# Helical minibinder against a Flammeovirga peroxiredoxin family protein

This site on a peroxiredoxin family protein from Flammeovirga mixes hydrophobic side chains with lysines, arginines, aspartates and exposed backbone. A binder has to cover the greasy parts without leaving the neighbouring polar groups short of partners. All structures and binding changes described here came from a computer model's assessment of predicted interfaces, and none was measured.

Target sequence: MNNPLSNIELRDKDGILYKLSLLKEESFSLILLNSVSSLRDISHLDLLAKHFEELKSNKTSPIVIVSQPESHLGKFLKKNKYSFPILSDPSSRISKILDCHIKKLKTSQRATIIFEEKYKERDRFIFMSTPQKHLDFLLNN

Starting binder, 81 residues: MRTPEEERKYRKYMRLFRRYLAEMKEMMRTGKATKEEALVALHRLSEALDEVEDYIPPEALERLDRFYQRFVKRVYRRNFN

Predicted structure:
């Protein structure tokens, strides 16, 4: 069965194209955010960056998906360099594929989802908690 | 010590937080809600919590997190994709 994630191409804040097909043989994590404009969102990204090598060794390297245009990402991320992709998904394609889109509100749930090879979802952690809880979820899998 | 603006914001979002949490608890108790209704409540609780999290004791956040994860698993166990 074809996984629809393999057909997704998104751009980062600089317009650089990222193809999710590159992850077919990888274990990774997707971090779904509505924005990167709040201190909580920035703290979340900074926490992922701080623990990036640990996440990579746990085979949960993060890919951050934000339901905002590229220009908004650039505005808030311009002075921060992160070792993982932060991709713009303003039409919420990823959220819709992953059943994280809320139609009535036209937005994504804040979620952390772990994938094994071939886009096989292992587990998901949806919202609620502090960025530390999302990180702990990744580190304990 | 909160400013008047901070106190007003705290009261607003604490009230919303409590309301949405009660709605979610009722959904769990009765099993009565559409998936969309449950997801909306989940998102609304998230937005309110973002504004008041610093005022909630860590122990209460831990209990809230456990409830929340049970709620999420119930919402998704029958309707993935």
């Amino acid at each position: 069965m074809n996984n629809p994630l393999s057909n997704i191409e998104l751009r980062d804040k600089d317009g650089i194209l990222y193809k999710l097909s590159l992850l077919k043989e990888e274990s990774f994590s997707l971090i779904l955010l509505n924005s990167v404009s709040s201190l909580r969102d920035i703290s979340h990204l900074d926490l992922l960056a701080k623990h990036f090598e640990e996440l990579k060794s746990n085979k949960t390297s993060p890919i951050v998906i934000v339901s905002q245009p590229e220009s908004h990402l650039g505005k808030f991320l311009k002075k921060n360099k992160y070792s993982f992709p932060i991709l713009s998904d303003p039409s919420s394609r990823i959220s819709k594929i992953l059943d994280c889109h809320i139609k009535k509100l036209k937005t994504s749930q804040r979620a952390t989802i772990i994938f094994e090879e071939k886009y096989k979802e292992r587990d998901r952690f949806i919202f609620m908690s502090t960025p530390q809880k999302h990180l702990d979820f990744l580190l304990n899998n | 010590m909160r400013t008047p603006e901070e106190e007003r914001k705290y009261r607003k979002y604490m009230r919303l937080f409590r309301r949405y949490l009660a709605e979610m608890k009722e959904m769990m108790r009765t099993g009565k809600a559409t998936k969309e209704e449950a997801l909306v409540a989940l998102h609304r609780l998230s937005e309110a919590l973002d504004e008041v999290e610093d005022y909630i004791p860590p122990e209460a956040l831990e209990r809230l997190d456990r409830f929340y994860q049970r709620f999420v698993k119930r919402v998704y166990r029958r309707n993935f994709n």

In the starting model, binder helix 2 ran from the target's Ile102–Leu105 stretch toward Arg40, while helix 3 lay along the strand carrying Phe125, Ile126 and Phe127. Each step mutated the best design so far and was compared with it. Mutations always refer to the binder.

## Step 1: E37D, L39H and H43Y

All three mutations were in helix 2. Glu37 had no consistent target contact, Leu39 rested on target Gln109, and His43 lay against target Ile102, Leu105 and Thr107. The combination was predicted to be advantageous and became the best design so far.

His39 hydrogen-bonded to the backbone of target Asp99, packed against Ile102 and made a backbone hydrogen bond with Gln109. Tyr43 kept histidine's partners, Asp37 remained out of contact, and binder Tyr76 gained packing against target Arg124. Added hydrogen bonds and a larger ring could both have helped, but this step could not separate them.

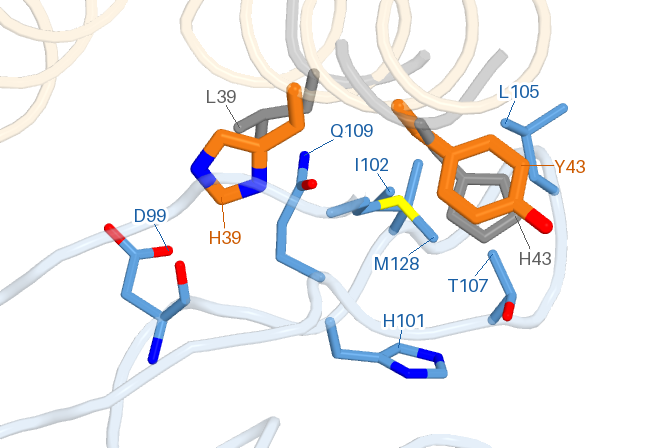
H43Y and L39H near target Asp99, Ile102, Leu105, Thr107 and Gln109, with old side chains gray, new ones orange and target residues blue. Throughout, dashed lines are the polar contacts of just the one model drawn; some don't hold up in repeat predictions, and the text doesn't count them.

## Step 2: E36P

Glu36, in helix 2, hydrogen-bonded to the backbone of target Lys103 and Lys104 and leaned on Lys104. Proline was predicted to diminish binding and was dropped. The variant had no reliable placement on the target. Proline lacks a carboxylate to accept backbone hydrogen bonds, which may explain the loss.

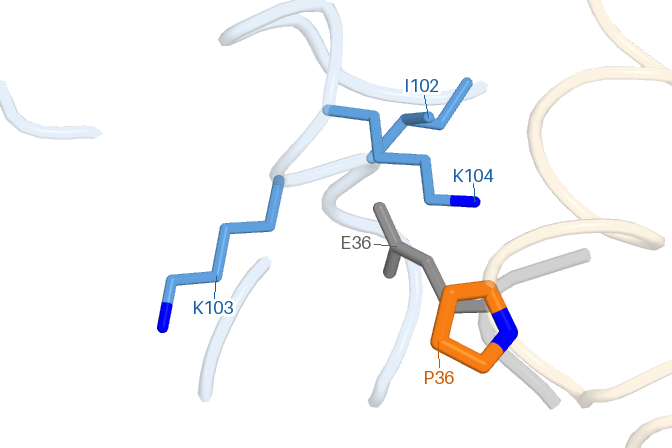
E36P with target Ile102, Lys103 and Lys104.

## Step 3: V40T

Val40, a turn further along helix 2, sat against target Lys104 and Leu105. With threonine the modelled interaction got much weaker, so valine stayed. No dependable complex emerged. Threonine has nearly valine's shape but replaces a methyl with a hydroxyl, suggesting that leucine and the lysine's hydrocarbon stem need a nonpolar neighbour.

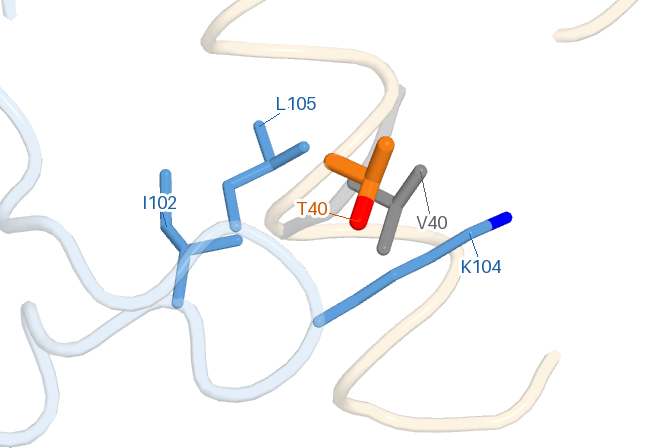
V40T with target Ile102, Lys104 and Leu105.

## Step 4: E53A and Y76L

Glu53, in helix 2, formed a salt bridge with target Arg40 and touched Ser129. Tyr76, in helix 3, hydrogen-bonded to the backbone of target Asp99 and packed against Asp99, Arg124 and Ile126. The double mutant was less likely to bind, by the model, and was discarded. Its position was uncertain. Losing either the charge pair or the tyrosine's contacts could have been responsible.

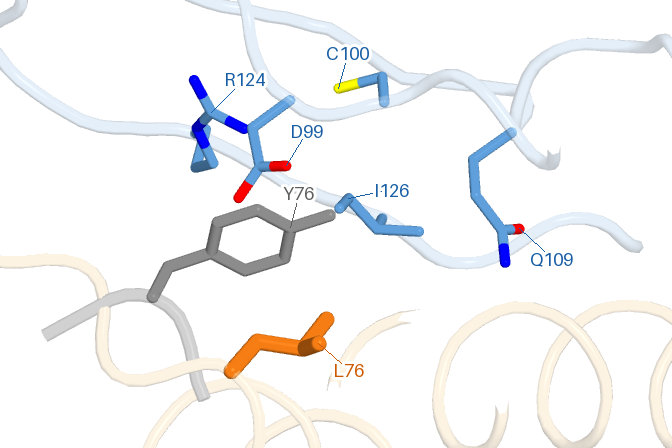
Y76L with target Asp99, Arg124 and Ile126.

## Step 5: Y76P

This mutation replaced Tyr76 alone, at its contact with target Asp99, Arg124 and Ile126. It was predicted to be damaging, and tyrosine was kept. The model could not place the variant with confidence. Proline removes both ring and hydroxyl and can also disrupt a helix, so the cause may have been lost contacts, altered shape or both.

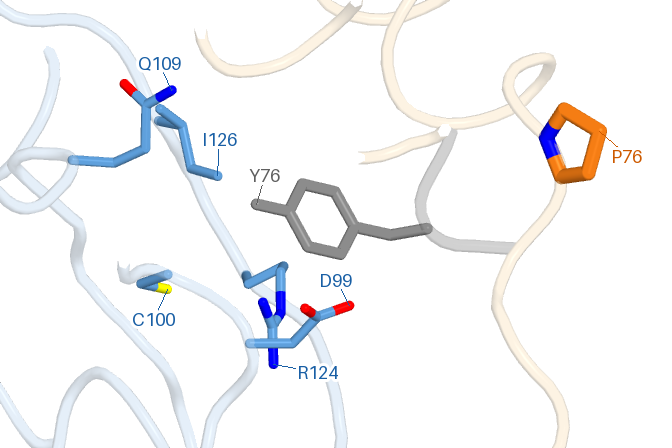
Y76P laid onto the earlier design's pose, with target Asp99, Arg124 and Ile126.

## Step 6: F80V

Phe80, in the binder's C-terminal loop, only grazed target Glu121. The modelled interaction got weaker with valine, which was not retained. No clear binding arrangement was found, and so faint a contact does not explain the result. The ring might have supported the binder's own structure.

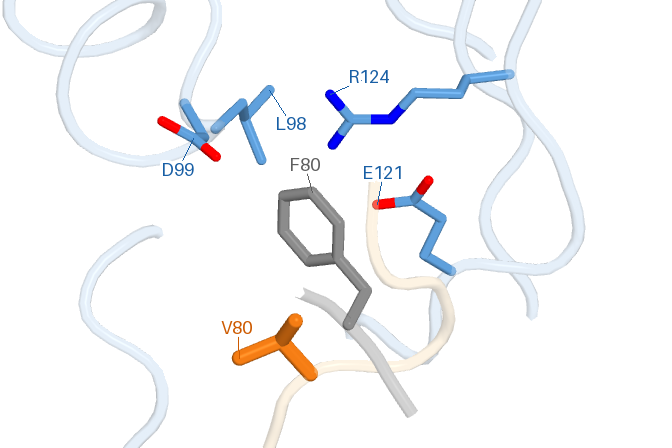
F80V laid onto the earlier design's pose, with target Leu98, Asp99, Glu121 and Arg124.

## Step 7: L16Q, H39L and Y43V

Leu16, in helix 1, had no lasting target contact. His39 engaged target Asp99, Ile102 and Gln109, while Tyr43 covered Ile102, Leu105 and Thr107. Together the mutations were predicted to diminish binding, and none was carried forward. The complex was poorly defined. Leucine cannot form histidine's side-chain hydrogen bonds, valine covers less surface than tyrosine, and glutamine might have unsettled the fold, but their shares were unknown.

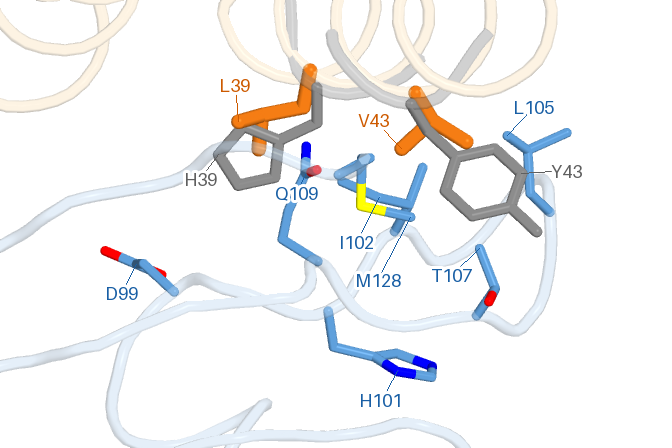
Y43V and H39L with target Asp99, Ile102, Leu105, Thr107 and Gln109.

## Step 8: Y43H

Tyr43, lying on target Ile102, Leu105 and Thr107, was returned to the original histidine. By the model, this variant was less likely to bind, so tyrosine remained. No trustworthy pose was obtained. Because it undid just one mutation from step 1, the comparison showed that Tyr43 contributed in this background, probably because its larger ring covers the mostly nonpolar patch better.

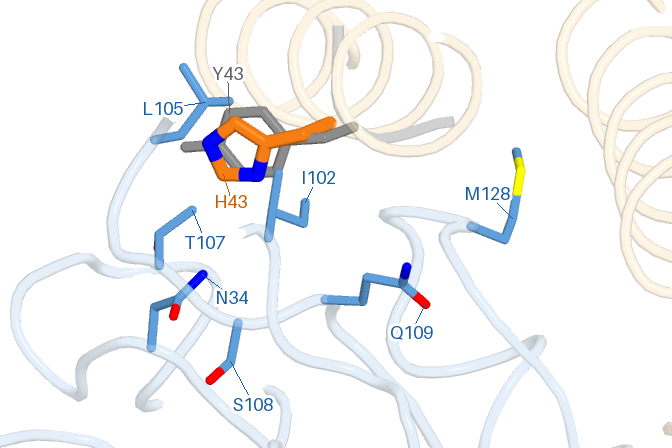
Y43H with target Ile102, Leu105, Thr107 and Met128.

## Step 9: V40P, L49D and F80V

Val40 contacted target Lys104 and Leu105, Leu49 in helix 2 contacted Phe127 and Ser129, and Phe80 brushed Glu121. The set was predicted to be severely damaging and was rejected. The binder found no convincing position. Proline could have bent helix 2, aspartate put a charge where leucine had met an aromatic ring, and F80V had already been unfavourable alone.

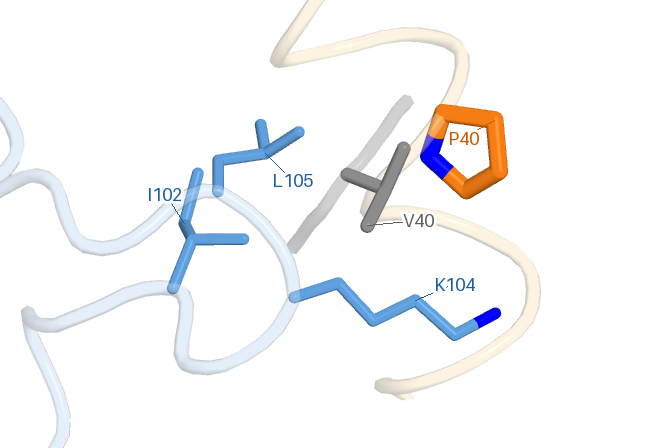
V40P with target Ile102, Lys104 and Leu105.

## Step 10: Q69A

Gln69, in helix 3, lay against target Phe125 and hydrogen-bonded to the backbone of Ile126. Alanine was predicted to diminish binding, and glutamine stayed. The model was unsure where the variant sat. Exposed strand backbone offers hydrogen bonds that an amide can satisfy, whereas alanine is nonpolar and was probably too short to preserve the packing.

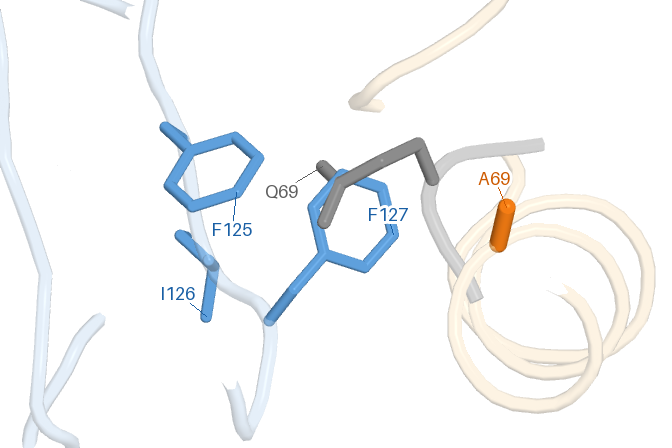
Q69A with target Phe125, Ile126 and Phe127.

## Step 11: R44Y and Y76N

Arg44, in helix 2, made only a glancing contact with target Leu105, while Tyr76 spanned Asp99, Arg124 and Ile126. The modelled interaction got much weaker, and both mutations were dropped. No reliable interface was predicted. Asparagine can hydrogen-bond but lacks tyrosine's reach and broad face, a shortcoming shared with leucine and proline. R44Y may have added to the penalty.

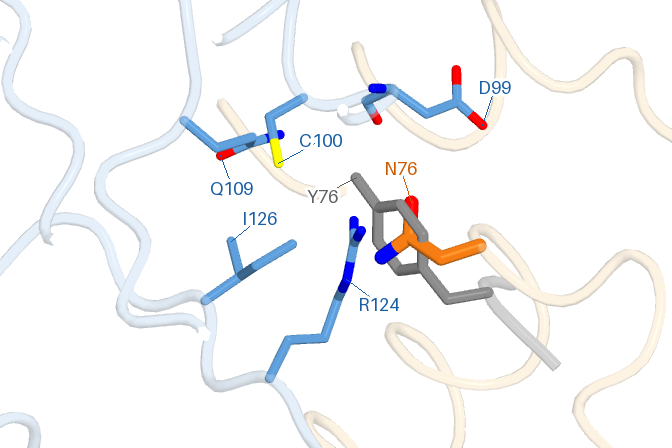
Y76N with target Asp99, Arg124 and Ile126.

## Step 12: D65A and Y68E

In helix 3, Asp65 formed a salt bridge with target Lys133, and Tyr68 packed against Ile126 and Phe127. The pair was predicted to be damaging and was set aside. The variant's placement was unresolved. Alanine gave up a charge pair and glutamate brought a charge toward hydrophobic side chains, and either could account for the outcome.

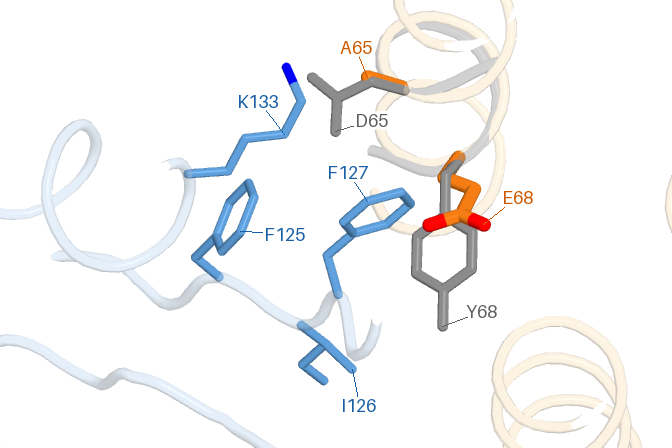
Y68E and D65A laid onto the earlier design's pose, with target Ile126, Phe127 and Lys133.

## Step 13: E36D

Glu36, the partner of the backbone at target Lys103 and Lys104, was shortened by one carbon. The variant was less likely to bind, by the model, so glutamate was kept.

Asp36 preserved the hydrogen bonds and packed against both lysines. Elsewhere, binder His39 lost its hydrogen bond to target Asp99, and binder Glu62 lost a salt bridge with target Lys133. The shorter side chain may have shifted the binder as it reached for the same backbone.

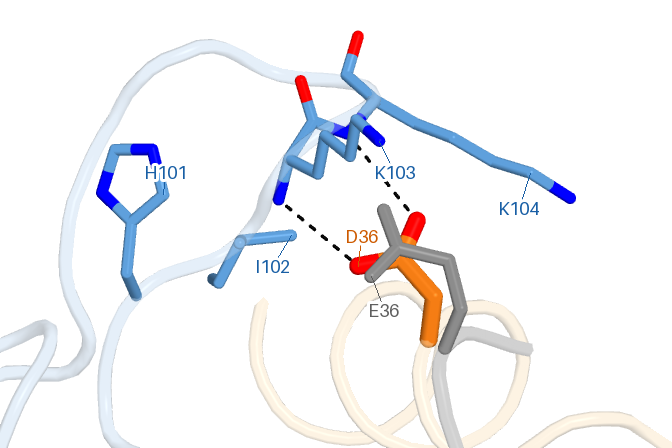
E36D with target Ile102, Lys103 and Lys104.

## Step 14: L42D and F80Q

Leu42, in helix 2, only just reached target Gln109, and Phe80 scarcely met Glu121. These mutations were predicted to diminish binding and were not kept. No well-defined complex resulted. A partly buried aspartate could have been costly, but replacing Phe80 had been unfavourable before, so the cause remained open.

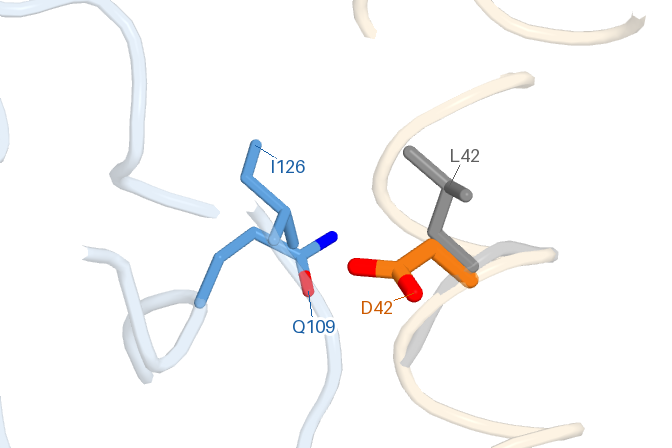
L42D laid onto the earlier design's pose, with target Gln109 and Ile126.

## Step 15: N79E

Asn79, in the C-terminal loop, had no regular contact with the target. Glutamate was predicted to boost binding, making this the best design so far.

Glu79 made no steady contact either. Binder Glu62 lost its salt bridge with target Lys133, and binder Tyr68 stopped packing against target Ile126. The contacts therefore did not explain the gain, although longer-range attraction to the site's basic residues was possible.

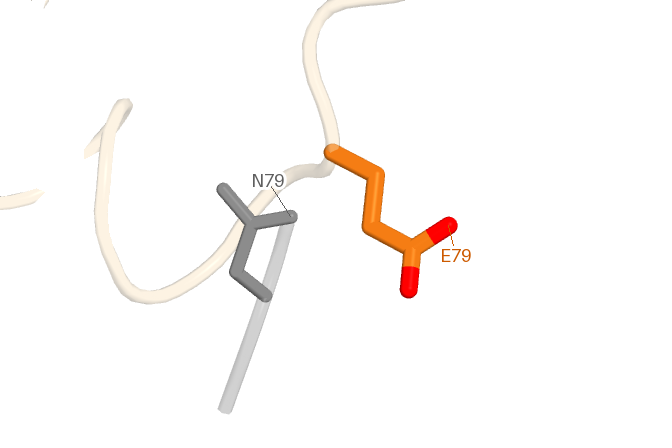
N79E, with the old binder laid onto the new pose and no target residue close enough to draw.

## Step 16: E36G, V40T and L49A

Glu36 packed along target Ile102, Lys103 and Lys104 and hydrogen-bonded to the lysines' backbone. Val40 met Lys104 and Leu105, and Leu49 met Phe127. The triple mutant was far less likely to bind, by the model, and was discarded.

Gly36 had no stable contact, Thr40 only skimmed target Ile102, Lys104 and Leu105, and Ala49 touched Met128 in place of Phe127. Binder His39 gained packing against target Asp99. The grip of helix 2 appeared to have loosened, and V40T alone had already carried a large penalty.

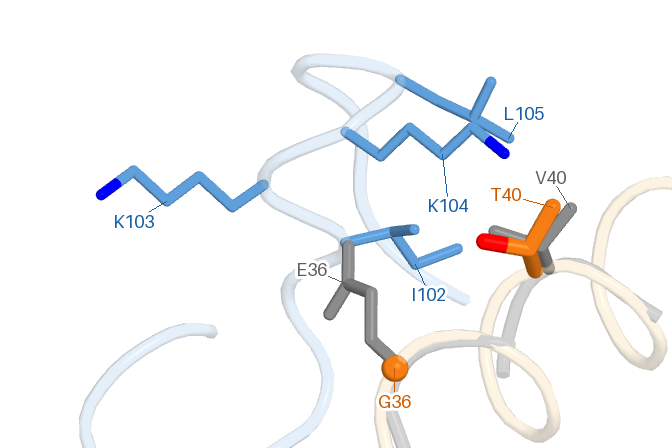
V40T and E36G with target Ile102, Lys103, Lys104 and Leu105.

## Step 17: L42M and D50S

Leu42 lightly touched target Gln109. Asp50, also in helix 2, packed against target Arg40 and Ser129, with a salt bridge to the first and a hydrogen bond to the second. The modelled interaction got much stronger, and this variant became the best design so far.

Met42 packed against both Gln109 and Ile126, while Ser50 kept only the hydrogen bond to Ser129. Binder Ser46 gained contact with target Phe127, and binder Tyr68 hydrogen-bonded to the backbone of target Ile126. Methionine's flexible reach and serine's small size may have let the helices settle against the strand, though neither mutation was tested alone.

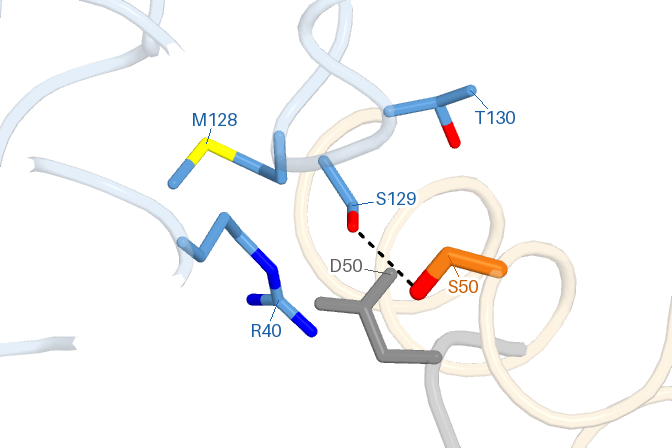
D50S with target Arg40, Met128, Ser129 and Thr130.

## Step 18: D54P

Asp54, in helix 2, had no persistent target contact. Proline was predicted to be damaging and was not adopted.

Pro54 also stayed clear of the target. Binder Tyr68 lost its hydrogen bond to the backbone of target Ile126 as binder Gln69 gained one, and binder Asp65 gained packing against target Lys133. Proline may have distorted helix 2 and nudged helix 3.

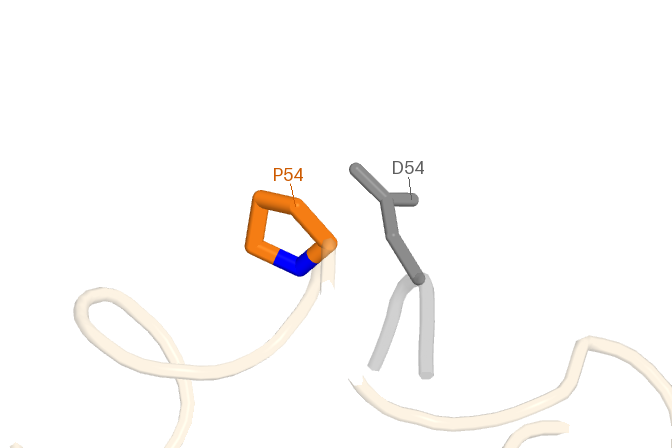
D54P, with no target residue close enough to draw.

## The final design

The best design overall came from step 17 and carried E37D, L39H, L42M, H43Y, D50S and N79E. It was far more likely to bind than the starting design, by the model, and its interface was predicted with confidence.

Final binder: MRTPEEERKYRKYMRLFRRYLAEMKEMMRTGKATKEDAHVAMYRLSEALSEVEDYIPPEALERLDRFYQRFVKRVYRREFN

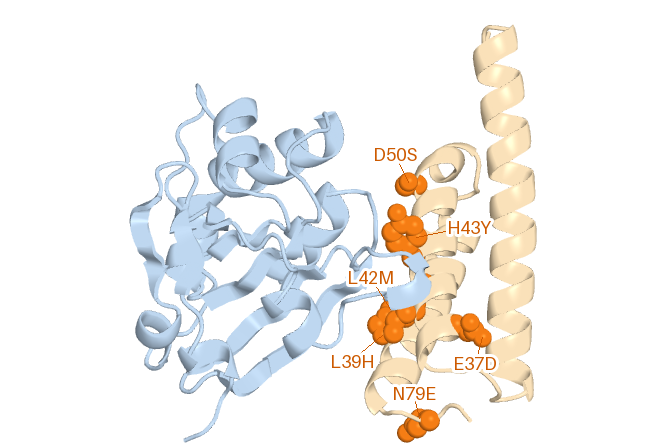
The whole final complex, with the target pale blue, the binder pale orange and side chains that differ from the start as orange spheres.

## What this target wants from a binder

Along helix 2, the predictions favoured a full-length glutamate at 36 for the backbone of target Lys103 and Lys104, nonpolar valine at 40 against Lys104 and Leu105, and tyrosine at 43 over Ile102, Leu105 and Thr107. Met42, reaching target Ile126, and Ser50, bonding to target Ser129, were favoured as a pair. His39 beside target Gln109 and Leu49 on target Phe127 belonged to the preferred interface but were never varied alone.

Along helix 3, the predictions favoured a long polar side chain at 69 beside target Phe125 and tyrosine at 76 across target Asp99 and Arg124. Binder Tyr68 offered both a ring for target Phe127 and a hydrogen bond to the strand. In the final model, acidic binder residues met the surrounding positive charges: Asp37 paired with Lys104, Glu47 and Glu51 with Arg40, and Glu53 and Asp65 with Lys133. Binder Lys35 and Lys73 paired with target Asp99 and Asp123.

The predictions disfavoured prolines in the binding helices, polar groups on the hydrophobic contacts, and smaller side chains at 36, 43, 69 and 76. They also favoured Glu79 and Phe80 in the binder's tail, so having little direct contact did not make a position free to change.